The starting design is a 65-residue minibinder that lays two helices and their connecting loop across a helical face of its target, a bacterial acyl-CoA dehydrogenase/oxidase C-terminal domain-containing protein.

Target: MFFDNVAVAVDRLVGGEGNGLRVAFDGMNPERVVIAAICNGISRYALDKAVAYARERHVWNVPIGSHQGVAHPLAEAKIALEAARLMTRHAAAAYDSRADAGEASNMAKFLAADPAIRCVDQAIEVHGGSGFTREVALANMYEFVRLFKTVPITREMIVNHIARHSLGLPRSY

Starting design: DDEEEILSLFSSEFFKILKEALKEFLKIKKFTKNPEEFKKIFKQFIQVISAFSGDDDFFEILFLL

Predicted structure:
Amino acid sequence: MFFDNVAVAVDRLVGGEGNGLRVAFDGMNPERVVIAAICNGISRYALDKAVAYARERHVWNVPIGSHQGVAHPLAEAKIALEAARLMTRHAAAAYDSRADAGEASNMAKFLAADPAIRCVDQAIEVHGGSGFTREVALANMYEFVRLFKTVPITREMIVNHIARHSLGLPRSY
Amino acid sequence: DDEEEILSLFSSEFFKILKEALKEFLKIKKFTKNPEEFKKIFKQFIQVISAFSGDDDFFEILFLL
Repeated sequence: MFFDNVAVAVDRLVGGEGNGLRVAFDGMNPERVVIAAICNGISRYALDKAVAYARERHVWNVPIGSHQGVAHPLAEAKIALEAARLMTRHAAAAYDSRADAGEASNMAKFLAADPAIRCVDQAIEVHGGSGFTREVALANMYEFVRLFKTVPITREMIVNHIARHSLGLPRSY
Repeated sequence: DDEEEILSLFSSEFFKILKEALKEFLKIKKFTKNPEEFKKIFKQFIQVISAFSGDDDFFEILFLL
């Protein structure tokens, strides 16, 4: 319903699946950079909310953020987010120079999509059942991030392209 | 009543998420000499996302662009 309609609309925008707007993998695709920026913003929001809750929520008089099972996934999400943000900035700059612009945009999208899924998933986990409305907002963003992981190109397509064209590996089996 | 309040909170949180997306976009925009293509694409994504939210808060995001 709501999420299905959004998924269809976004897929049409980024894919243009008729005979339309598909761009070659090794060419510059500014949609990939923009998707990466959007994912990074979603990740920033989700991470900030999860961290704030982890500091404030106490169980047995201890903040839940003091447990490694909560703290470590949030820290790993931060690391992934910062790597994605740096690559996204690099890809935007590379758009002007044409050198490595296609690969940079592919890497930005690759780095941003997976960490964004982890950041949102961890934020939902940290909130648990409390703040039902916040869980609904985060769940909506989860569906957007999952869609962005798939379109306009998949994670598998990105790594196959890097292996063949950046690393010079033979066509895989 | 309670359902309407829940939907109102959802809309407000959704706006905050879109605001963070805008902040990240603005950071990358300054690293290119040719920002208009990125801006065009970003507006298209925000318009699609906002249209399905049912929330007027997306106007503030579009206004900032």

The binder's first helix runs past target Y45 and R85, its loop hydrogen-bonds to target D96, and its second helix covers a nonpolar patch around target V34 and I38. All structures and binding changes here are computed, not measured.

Note that I to W at position 6 with A to R at position 21 is expected to weaken the complex greatly. Binder A21 rests against target I38, while binder I6 only grazes the interface. The mutant has no reliable pose, but burying a charge beside that isoleucine is a plausible cost.

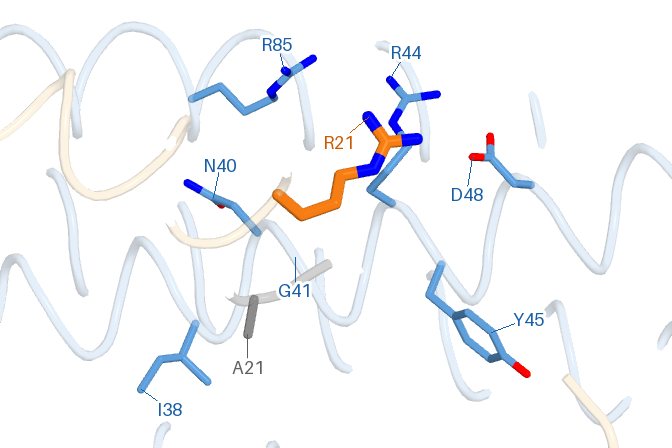
A to R at position 21, overlaid on the earlier pose near target I38 and G41, with the old side chain gray, the new one orange and target residues blue. The close-ups each come from a single predicted structure, whose polar contacts are dashed; the text counts only contacts that most of the models share.

Put simply, E to N at position 13, E to L at position 20 and F to L at position 52 make the predicted grip far looser. Binder E13 hydrogen-bonds to target Y45, binder E20 lies against the same ring, and binder F52 covers target F2 and V6. The mutant cannot be placed confidently, perhaps because both patches are disturbed.

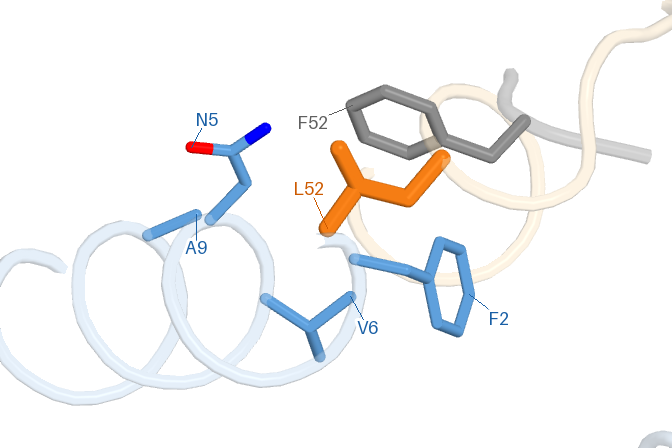
F to L at position 52, beside target F2, N5, V6 and A9.

Predicted affinity after E to A at position 24 and I to V at position 49 stands far below that of the current lead, still the starting design. Binder E24 forms a salt bridge with target R85, and binder I49 touches target F144. No dependable pose emerges; alanine cannot make that bridge, and valine has less reach.

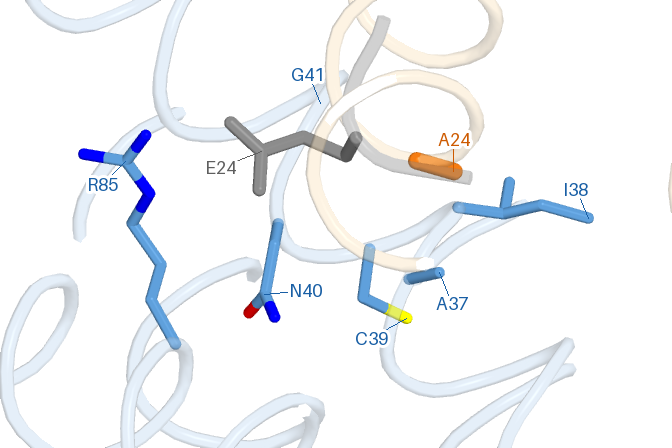
E to A at position 24, overlaid on the earlier pose near target A37, N40 and R85.

With I to M at position 17, E to Q at position 24 and F to L at position 52, modelled binding drops sharply. Binder I17 sits among target I42, Y45 and M141, where methionine may fit differently. Glutamine removes the charge facing target R85, and leucine offers target F2 less surface. The pose is too uncertain to separate these effects.

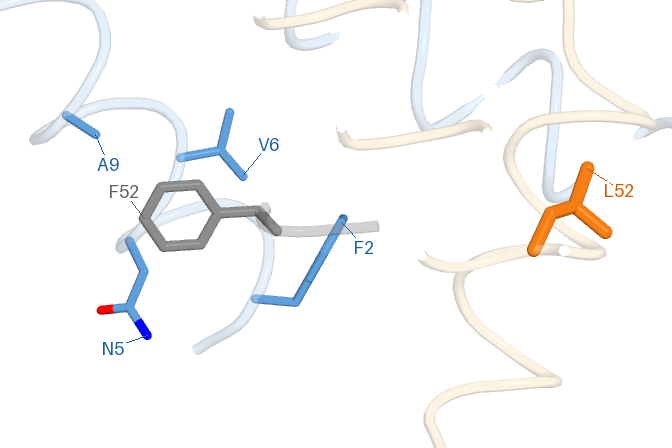
F to L at position 52, overlaid on the earlier pose near target F2 and V6.

F to L at position 45 with S to N at position 53 is expected to strengthen the complex, and this mutant becomes the current lead. Binder L45 keeps target L13 and I38 but gives up the ring's other contacts, while binder N53 newly brushes target N140 and F144. Leucine may fit more comfortably, though the contacts alone do not explain the gain.

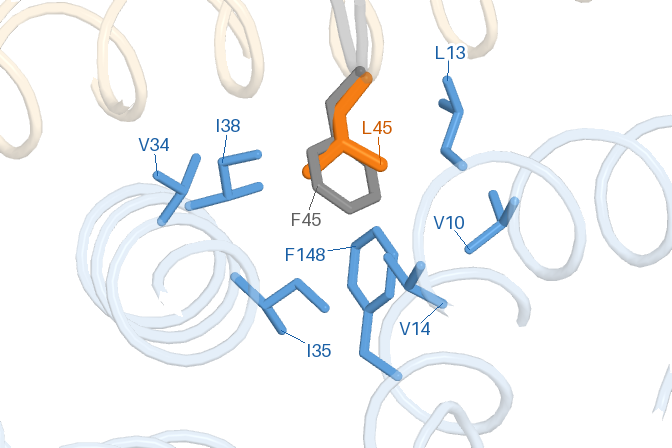
F to L at position 45, among target L13, V34, I38 and F148.

E to T at position 24 with I to V at position 41 makes the binder stick far less tightly in the prediction. In the current lead, binder E24 bridges target R44 and R85, and binder I41 lies on target P30, E31 and V34. No trustworthy pose remains, plausibly because the charge is gone and both side chains are shorter.

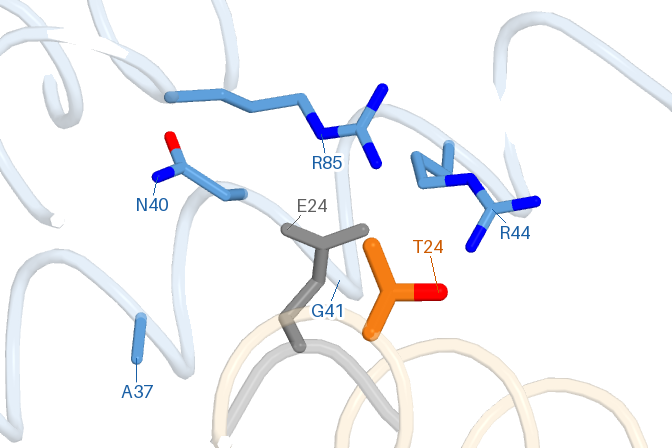
E to T at position 24, overlaid on the earlier pose near target R44 and R85.

Computed affinity after A to Q at position 21 and T to I at position 32 stands far below that of the current lead. Glutamine brings a polar group toward target I38, and isoleucine lacks the hydroxyl that suits binder T32 to hydrogen-bonding with target D96. Either could explain why the mutant has no clear placement.

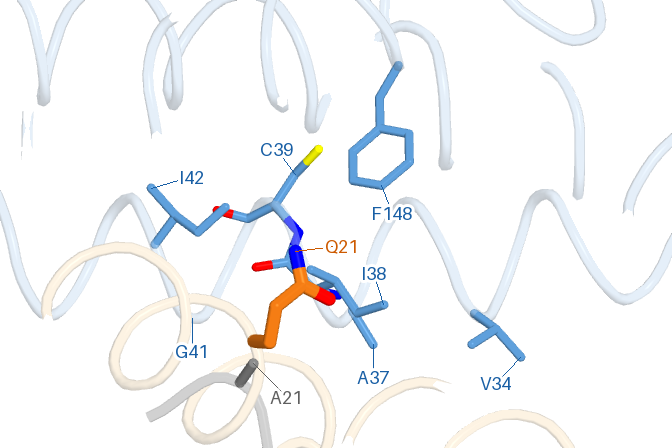
A to Q at position 21, overlaid on the earlier pose near target I38 and I42.

If A to M at position 21 and F to K at position 52 are applied, predicted binding goes up, and both replacements are carried forward. Binder M21 reaches target I42 as well as I38, suggesting that a flexible nonpolar chain suits this spot. Binder K52 keeps target F2 and trades target F3 and V6 for F144, while binder I49 gains target I38.

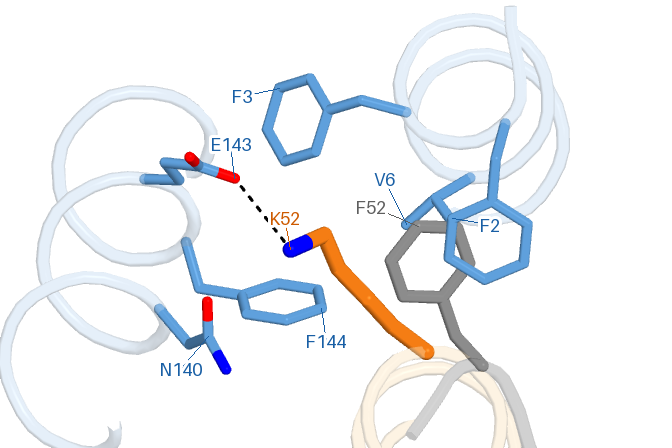
F to K at position 52, near target F2, V6 and F144.

Note that E to F at position 13, E to Q at position 20 and L to F at position 45 are expected to weaken the complex greatly. The hydrogen bond from binder position 13 to target Y45 disappears, as does the salt bridge from position 20 to target R44. Binder F45 spreads over more of the target, but broader contact evidently need not mean a better fit.

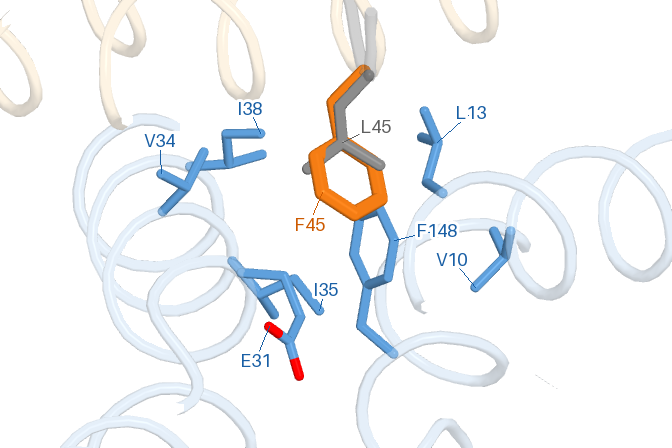
L to F at position 45, among target V10, L13, I35 and F148.

Put simply, F to A at position 10 with A to I at position 51 leaves the predicted grip about as before, so the current lead stays. Binder A10 keeps target V136 but loses A137, and binder position 51 makes no lasting contact either way. The salt bridges to target R44 also lapse, so they and the ring seem dispensable here.

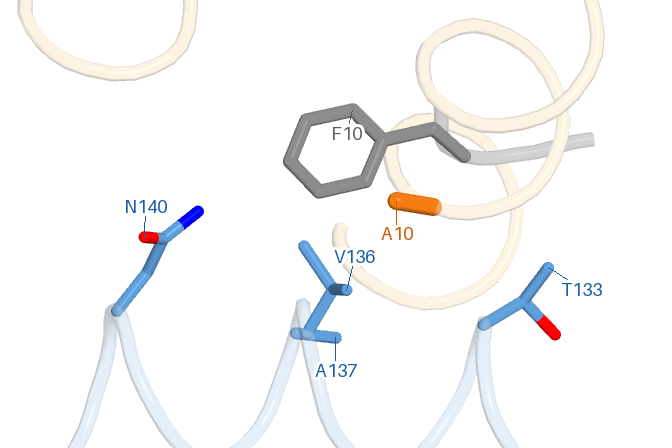
F to A at position 10, beside target V136 and A137.

Modelled affinity after E to Q at position 20, E to P at position 24 and I to E at position 28 stands far below that of the current lead. The mutant finds no convincing pose. It loses the acids facing target R44 and R85, risks kinking its helix with proline, and puts a charge where binder I28 meets target V33 and A37.

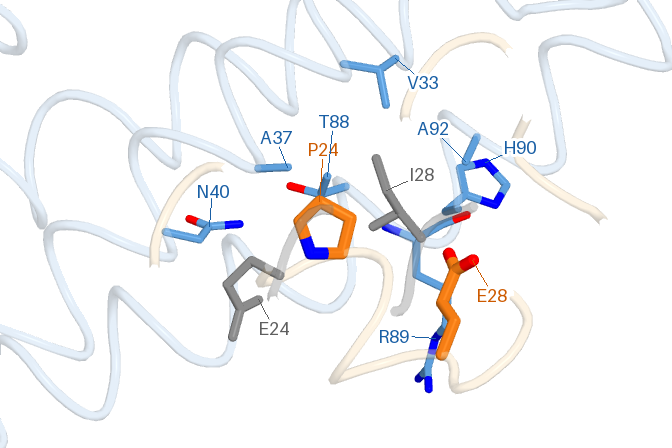
E to P at position 24 and I to E at position 28, overlaid on the earlier pose near target V33, A37 and T88.

If K to A at position 27 and F to N at position 38 are applied, predicted binding goes down. Alanine removes a positive charge near target R44 and R85, which ought to help. However, binder F38 nestles among target P30, V33, V34, A92 and Y95, of which asparagine keeps only V34, a loss that probably outweighs the relief.

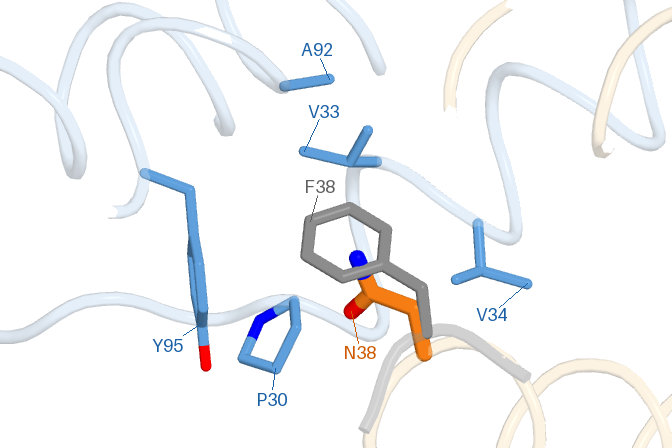
F to N at position 38, among target P30, V33, V34, A92 and Y95.

F to I at position 10, E to K at position 13 and F to L at position 25 are expected to leave the complex much weaker. Binder F10 lies on target V136 and A137, and binder F25 only skims target A37. The new pose is unreliable, but reversing the charge of binder E13, the partner of target Y45, is a reasonable suspect.

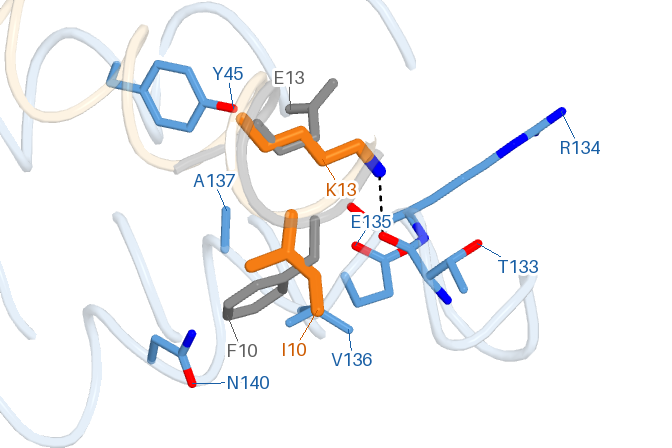
E to K at position 13 and F to I at position 10, near target Y45, R134 and V136.

E to D at position 20 with E to L at position 24 makes the modelled binder stick far less tightly. No firm pose results. Aspartate keeps the charge facing target R44, whereas leucine cannot pair with target R44 or R85, making it the likelier cause.

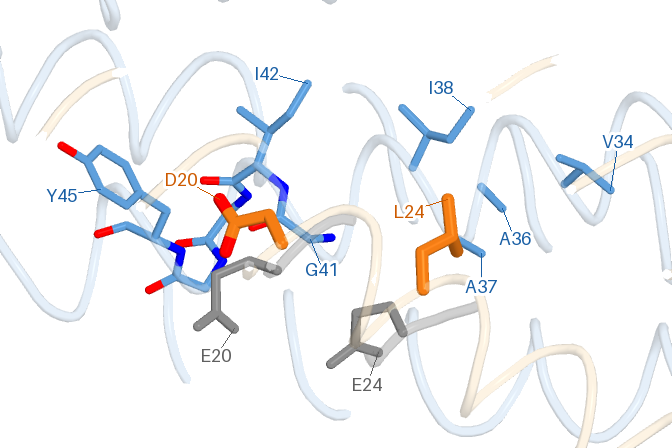
E to L at position 24 and E to D at position 20, overlaid on the earlier pose near target G41, R44 and Y45.

Predicted affinity after E to D at position 20, K to I at position 27 and F to L at position 31 stands above that of the current lead, which this mutant replaces. Binder D20 retains the bridge to target R44, despite lying near target D48. Binder I27 exchanges a likely repulsion from target R44 and R85 for contact with target R89, and binder L31 and I28 both gain target A92. Any of these may contribute.

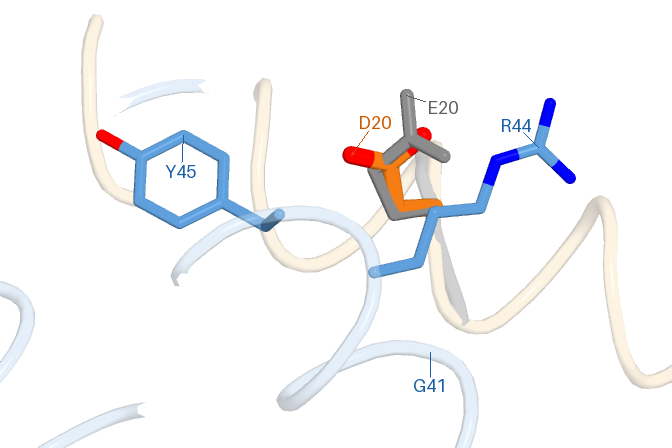
E to D at position 20, beside target G41, R44 and Y45.

If L to E at position 9 and K to D at position 23 are applied, computed binding stays roughly flat, and neither replacement is kept. Binder E9 settles against target T133, and binder D23 turns a like-charge encounter with target R44 into a salt bridge. Binder E13 meanwhile loses its bridge to target R134, possibly cancelling the benefit.

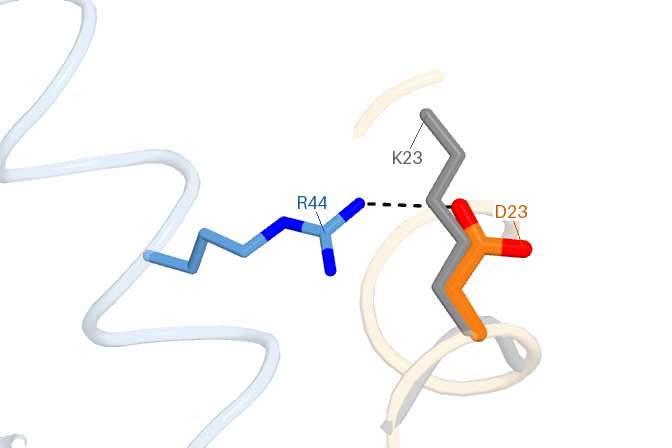
K to D at position 23, beside target R44.

The best design overall carries D20, M21, I27, L31, L45, K52 and N53. It has a confidently modelled interface and is predicted to bind far better than the starting design.

Final design: DDEEEILSLFSSEFFKILKDMLKEFLIIKKLTKNPEEFKKIFKQLIQVISAKNGDDDFFEILFLL

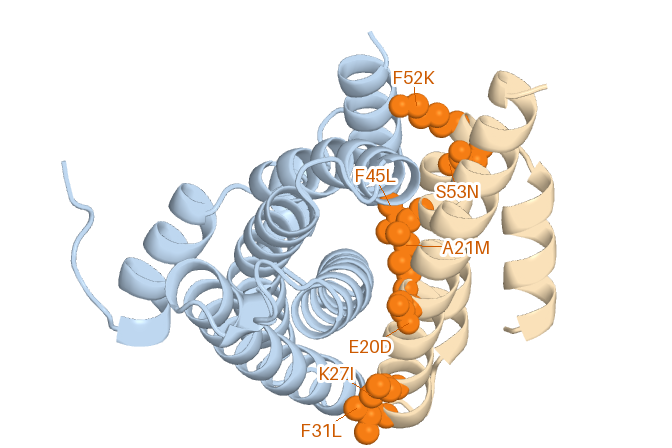
The final complex, with the target pale blue, the binder pale orange and side chains that differ from the start as orange spheres.

The predictions favor a nonpolar core edged with acids, although replacements always come in groups, so individual roles are inferred. The clearest preference is for binder E24, facing target R44 and R85: every mutant lacking it fares far worse. The same holds for losing binder E13, near target Y45 and R134, or the acid at binder position 20, where either E or D serves.

In the core, the predictions favor binder M21 against target I38 and I42, leucine over phenylalanine at binder position 45, and an aromatic ring at position 38 beside target V33 and Y95. They also favor nonpolar binder residues 27, 28 and 31 along target T88, R89 and A92, and a loop able to hydrogen-bond to target D96. Binder position 52 accepts lysine, and position 10 tolerates alanine. They disfavor polar or charged side chains at binder positions 21, 28 and 38, and above all the removal of the first helix's interface acids.